# Nanobody mutations at the interface with a GreA/GreB domain protein

The target was a transcription elongation factor GreA/GreB C-terminal domain-containing protein from unclassified Planctomycetota.

Target sequence: MLSEKIIITAYDYLRLRGWSNLDILKSDLDYFKKILSDMLDDADIVSPWEIPPEVVTMNSKVHLKDYQTQEELILSLVFPPDADLKKNRLSILTPLGVALLGSKVGQQIETRIEVKQLLYQPESAGDFHL

Starting nanobody, numbered sequentially along the chain: QVQLQESGGGLVAAGGSLRLSCAASGNYYLLGAMGWYRQAPGKERELVASISEGDRANYADSVKGRFTISRDNAKNTVYLAMASLKPEDTAVYYCAAALAGPFYDLPRYEEDYDYWGQGTQVTVSS

The two are predicted to dock like this:
Amino acid sequence: MLSEKIIITAYDYLRLRGWSNLDILKSDLDYFKKILSDMLDDADIVSPWEIPPEVVTMNSKVHLKDYQTQEELILSLVFPPDADLKKNRLSILTPLGVALLGSKVGQQIETRIEVKQLLYQPESAGDFHL
Amino acid sequence: QVQLQESGGGLVAAGGSLRLSCAASGNYYLLGAMGWYRQAPGKERELVASISEGDRANYADSVKGRFTISRDNAKNTVYLAMASLKPEDTAVYYCAAALAGPFYDLPRYEEDYDYWGQGTQVTVSS
Repeated sequence: MLSEKIIITAYDYLRLRGWSNLDILKSDLDYFKKILSDMLDDADIVSPWEIPPEVVTMNSKVHLKDYQTQEELILSLVFPPDADLKKNRLSILTPLGVALLGSKVGQQIETRIEVKQLLYQPESAGDFHL
Repeated sequence: QVQLQESGGGLVAAGGSLRLSCAASGNYYLLGAMGWYRQAPGKERELVASISEGDRANYADSVKGRFTISRDNAKNTVYLAMASLKPEDTAVYYCAAALAGPFYDLPRYEEDYDYWGQGTQVTVSS
């Protein structure tokens, strides 16, 4: 069991904390509010300038390899209003989404999916508004 | 590439019970809501029950109180426990799954389900 803290930018922290506290979306969000809130409570918060370039942040574009199916996936990790899996935009409010946030290139997720590459990290590109 | 495989169908006497299973394979970690539809001969396919990733369930009025949908996320399997079965429940039962949405809502329409199983026959004798 890994209890290691993730590293997250202050900007992502503030926006994600807003979503973890949102009461107006009723479906299964209470389930995810708890998961996301716990992750944020334990996170190491850094400035966007200080985030390591290999760490998945909000709006990052990641290349994943699923070793069971041998399929490769290219997904962007996004906030819920931007989500559309048919366009490869994965909501943070999903099991895979919360597992991707703060993960690093080379890391295994669910013991079968590897984060192969960060194709885009807003902070590395100087896109600090994303 | 998600595949859904139903099992557990068969012949059962009226008043009896049956449990259907639907196992997901492939990229199942992209799925959100799952559900069961059924189609009787000469009829349109209809929703029986649906379940979100957070275990919120919805049921057709005709099966409320008699059927229970559940999921085991560790096995990537959805179940339909059917009790007090009636001849009117005779149909091919289909497992369906939708890609995860932004807010974990249950889909409202058949067209919102992206993947379908091959179906399993349930026959309830009088």

Every structure and every effect on binding described here was predicted by computation rather than measured.

## Polar contacts of the three binding loops

The first variant, N27R/R56N, decreased predicted affinity relative to the starting design. In the binder's CDR1, Asn27 had hydrogen-bonded to target Asp66 and Thr69. The longer arginine instead formed a salt bridge with Glu71, bonded to the Glu72 backbone and lay against Leu73. In CDR2, Asn56 only grazed the target, giving up the salt bridge from Arg56 to target Asp28. Either mutation could have been responsible.

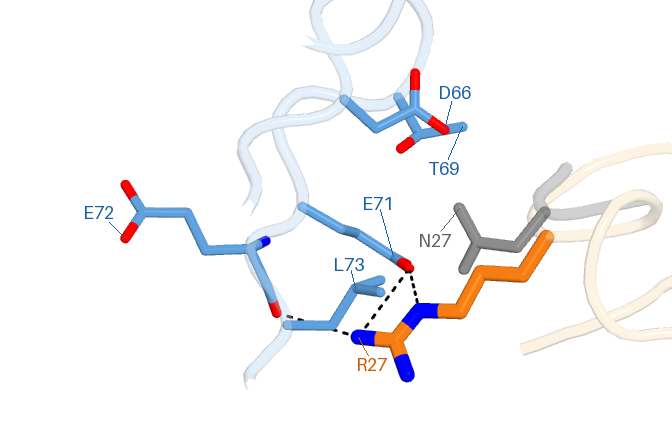
N27R near target Asp66, Thr69 and Glu71, with the old side chain gray, the new one orange and target residues blue. In every panel, a dashed line is a polar contact in that particular model; the discussion ignores those that don't recur across predictions.

With E53L/P102N/Y104N/L106N, computed binding went up, and this variant became the running best. Binder Leu53 kept the contact with target Pro95 and added Phe32, nonpolar neighbours that plausibly suit leucine better than glutamate. In CDR3, Asn102 replaced proline's packing against target Pro80 with hydrogen bonds to the backbone of Pro80, Pro81 and Ala83. Asn104 likewise traded tyrosine's contacts with target Asp28, Phe32 and Thr94 for a bond to the Leu93 backbone. Position 106 had no lasting contact before or after. No single mutation could be credited.

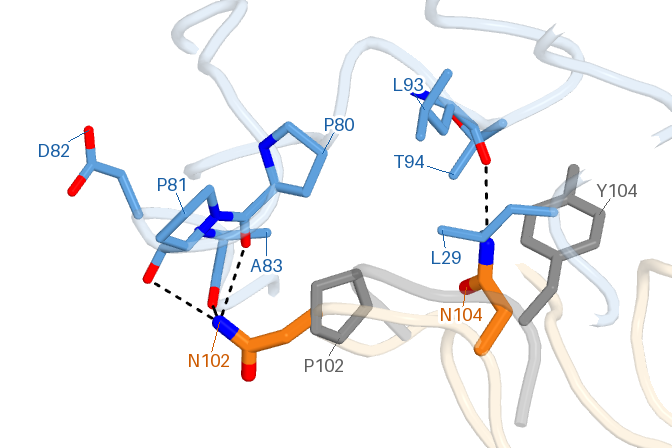
Y104N and P102N beside target Pro80, Pro81, Ala83 and Leu93.

L30V/R56Y sharply decreased predicted affinity. In the running best, binder Leu30 rested against target Leu85, and Arg56 against target Asp28. The variant could not be placed reliably, so its contacts were unknown, though a shorter valine might fall short of Leu85.

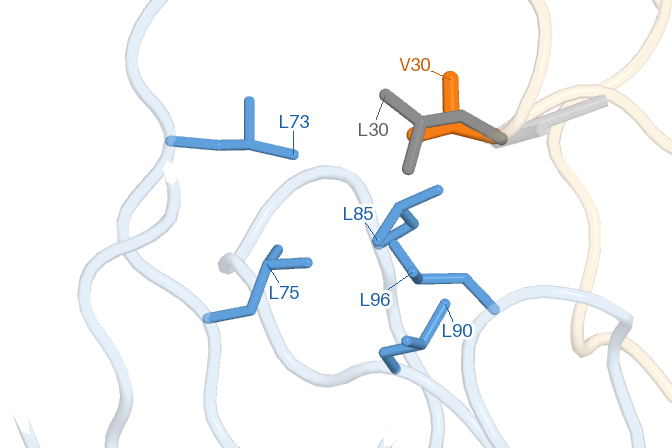
L30V among target Leu73, Leu75, Leu85, Leu90 and Leu96.

Computed binding rose with D55G/G101S, and both mutations were carried forward. Neither new residue touched the target consistently, so direct contacts did not explain the gain. Elsewhere, binder Tyr28 gained packing against target Arg112 and the Leu53 backbone bonded to target Asp28, while hydrogen bonds to target Thr69 and Pro80 disappeared. Removing a negative charge from the loop facing Asp28 may have helped.

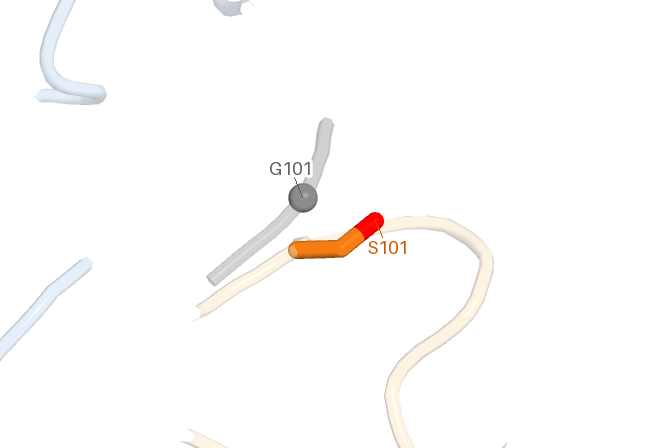
G101S, with no target residue near enough to be drawn.

## CDR1 and the CDR2 contacts around target Asp28

Y28E/Y29I/S52T/G54S sent computed binding far down and left no dependable model of the complex. Beforehand, binder Tyr28 had engaged target Arg112, while Tyr29 hydrogen-bonded to target Asp66 and packed against Leu73, Leu96 and Ile113. Tyrosine suits such a mixed site, with a ring for the nonpolar residues and a hydroxyl for the acid. Binder Ser52 and the Gly54 backbone had both bonded to target Asp28. The loss could not be divided among the four mutations.

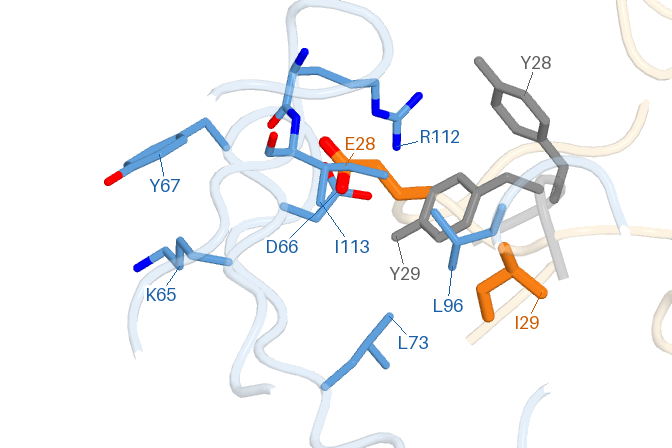
Y29I and Y28E, overlaid on the earlier design's pose, near target Asp66, Leu73, Arg112 and Ile113.

Predicted affinity decreased with L53Q/R56L. Binder Gln53 still lay against target Phe32 and Pro95, but brought a polar amide to that nonpolar patch and lost the backbone bond to Asp28. Leu56 only brushed the target, where arginine had contacted Lys26 and Ser27 and paired with Asp28.

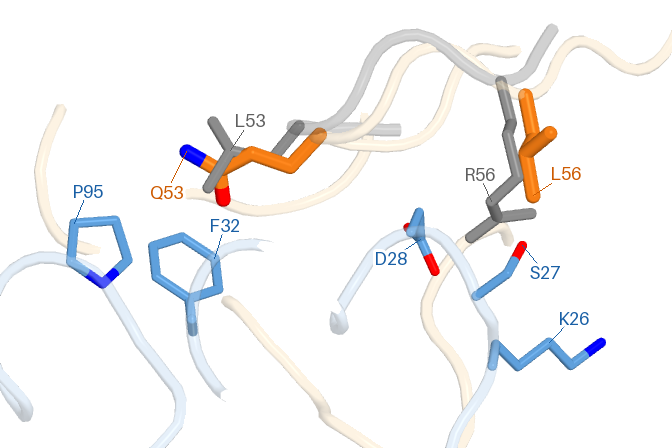
L53Q and R56L with target Lys26, Ser27, Asp28, Phe32 and Pro95.

For Y29L/S52D, computed binding dropped steeply, and no trustworthy pose emerged. Leucine at binder position 29 could not supply tyrosine's hydrogen bond to target Asp66. Aspartate at 52 would put a negative charge beside target Asp28, where serine had offered a hydrogen bond. Both were plausible causes.

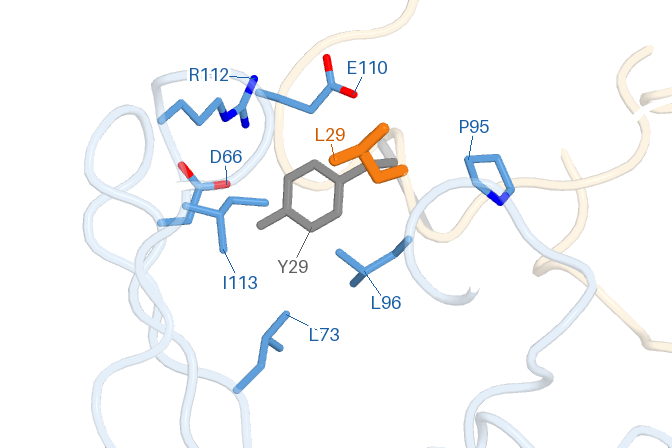
Y29L near target Asp66, Leu73, Leu96 and Ile113.

G54L/R56Y left predicted affinity essentially unchanged and was not carried forward. Binder Leu54 kept the backbone bond to target Asp28 and added packing against Asp28 and Tyr31. Tyr56 preserved the contacts with target Lys26 and Ser27 without the salt bridge, and binder Asp105 gained a hydrogen bond to Ser27. The salt bridge therefore seemed replaceable, at least alongside these gains. This also cast suspicion on L30V in the earlier L30V/R56Y variant, although the backgrounds differed.

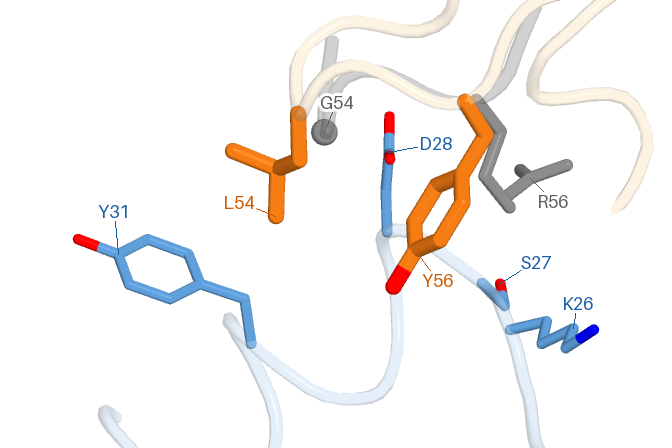
R56Y and G54L beside target Lys26, Ser27, Asp28 and Tyr31.

## CDR3 near target Leu85 and Ser91

N102G/Y109D increased predicted affinity and became the running best. By this stage, binder Asn102 was touching target Leu29 and bonding to Ser91 and the Leu93 backbone. Gly102 held only Ser91, through its own backbone, and position 109 made no persistent contact in either form. Binder Phe103 gained packing against target Pro81, as did Gln1 against Glu71 and Arg56 against Asp28, though several hydrogen bonds to Asp28 were lost. Glycine's flexibility may have let the loop settle better, but its effect was not isolated.

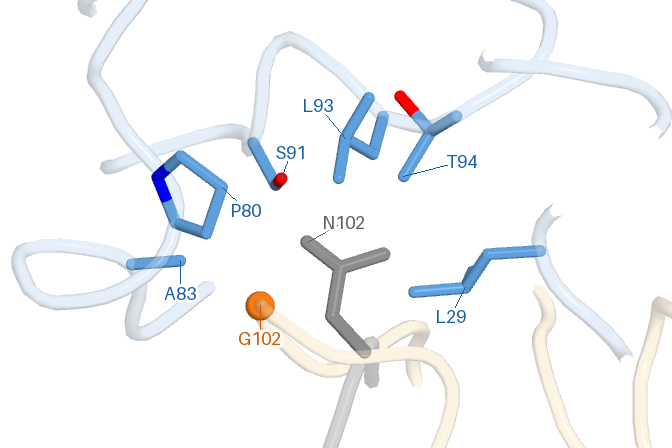
N102G with target Leu29, Pro80, Ser91 and Leu93.

A large decrease in predicted affinity followed G54V/L99E. Binder Leu99 had packed against target Leu85 and Lys86. Glutamate kept only Leu85 and formed no salt bridge with the lysine, and binder Leu30 lost its own contact with Leu85. Val54 made the same contacts as the previously tolerated Leu54, so a charge on the nonpolar Leu85 patch was the likelier cause.

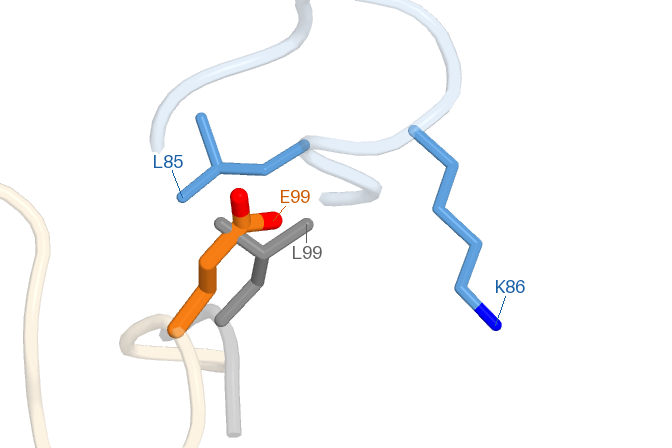
L99E beside target Leu85 and Lys86.

Computed binding also fell heavily with Y29I/L99D, and the binder's placement became uncertain. The pair removed the tyrosine that bonded to target Asp66 and again substituted an acid for the leucine facing target Leu85. Either might have sufficed.

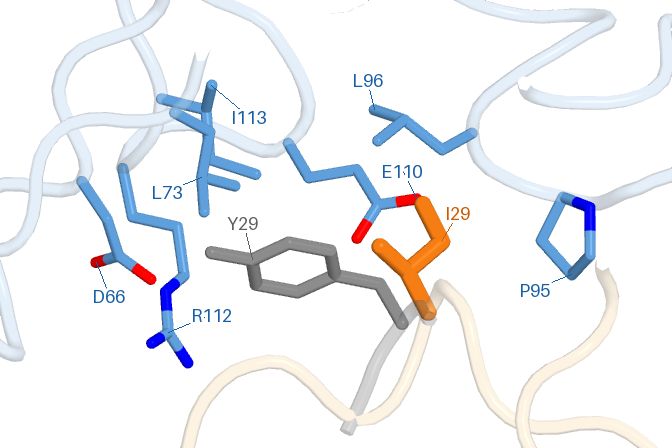
Y29I, superimposed on the earlier design's pose, with target Asp66, Leu73, Leu96 and Ile113.

## The loops facing target Asp66 and Asp28

Y28S/Y29D greatly decreased predicted affinity. No reliable pose was available to inspect, but both binder tyrosines had been hydrogen-bond partners, Tyr28 for target Arg112 and Tyr29 for target Asp66. In the old pose, Asp29 would probably repel Asp66 and cover the neighbouring nonpolar residues poorly.

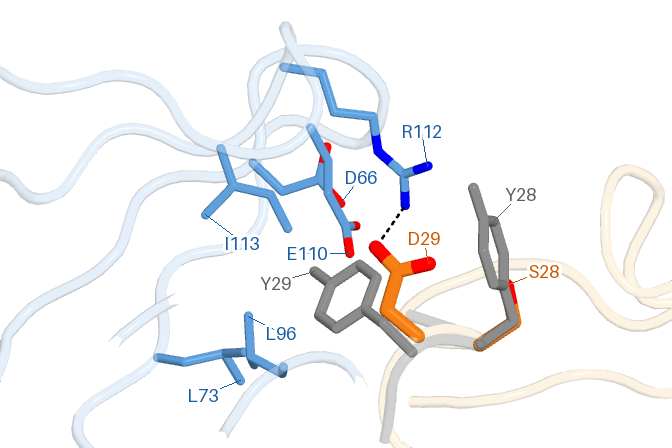
Y29D and Y28S near target Asp66, Leu96, Arg112 and Ile113.

With N27S/S52D, computed binding went down markedly. Binder Ser27 bonded to target Glu71, where asparagine had bonded to Asp66. Asp52 lost serine's hydrogen bond to target Asp28 and sat against that like-charged residue. Several contacts elsewhere vanished, including binder Arg56 against Asp28. Repulsion would fit both variants containing S52D, although neither tested it alone.

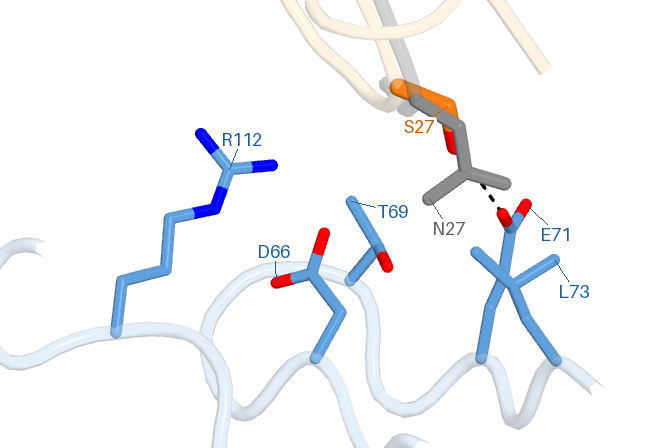
N27S with target Asp66, Thr69 and Glu71.

G102I/D105E brought a steep decrease in predicted affinity. Binder Ile102 packed against target Leu29 and Pro80 but lost the backbone bond to Ser91. Unlike Asp105, which had no regular partner, the longer Glu105 reached target Ser27 and pressed its charge close to Asp28. Binder Phe103 lost contact with target Trp19, and Asn104 with Leu29, suggesting that bulk, repulsion or both had shifted the loop.

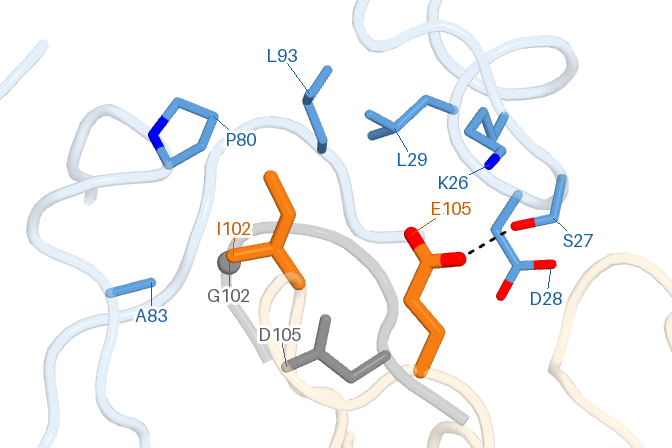
G102I and D105E near target Ser27, Asp28, Leu29 and Pro80.

Y29M/L53I took computed binding far below that of the running best. Binder Ile53 retained leucine's contacts with target Phe32 and Pro95. Met29, however, touched only target Ile113, losing Asp66, Leu73 and Leu96, and the bond from binder Gly102 to target Ser91 also disappeared. The missing tyrosine was the more probable cause.

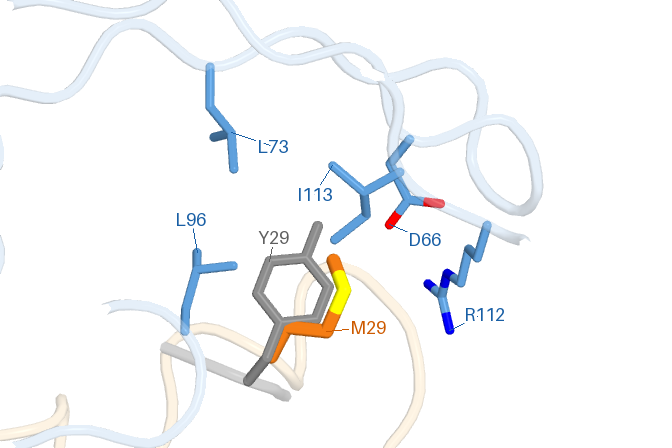
Y29M among target Asp66, Leu73, Leu96 and Ile113.

## The whole interface

The best design overall carried E53L/D55G/G101S/P102G/Y104N/L106N/Y109D. Its predicted affinity was far above that of the start, and its interface was modelled with confidence.

Final sequence: QVQLQESGGGLVAAGGSLRLSCAASGNYYLLGAMGWYRQAPGKERELVASISLGGRANYADSVKGRFTISRDNAKNTVYLAMASLKPEDTAVYYCAAALASGFNDNPRDEEDYDYWGQGTQVTVSS

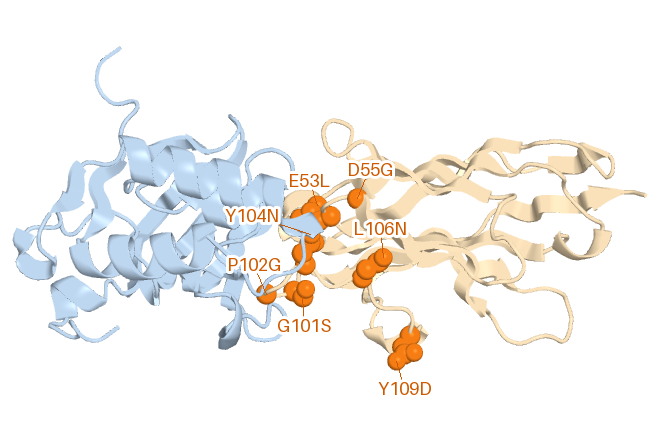
The final complex, with the target pale blue, the binder pale orange and side chains that differ from the start as orange spheres.

The predictions favored tyrosine at binder position 29, bonding to target Asp66 while covering Leu73, Leu96 and Ile113. Every variant replacing it lost much computed binding, though each carried other mutations. Beside it, the best design retained Asn27 and Tyr28 as hydrogen-bond partners for target Asp66 and Arg112.

Nonpolar patches appeared to want nonpolar partners: binder Leu30 and Leu99 on target Leu85, Leu53 on target Phe32 and Pro95, and the never-mutated Phe103 on target Trp19, Leu25, Pro80 and Pro81. The favored design also had a small hydrogen-bond donor, Ser52, at target Asp28, a flexible Gly102 at target Ser91, and the original Asp114 paired with target Lys86. Binder positions 54 and 56 tolerated leucine and tyrosine together.

The predictions argued against acids at binder position 52 or 99, a longer acid at 105 combined with a branched residue at 102, and probably a shorter side chain at 30.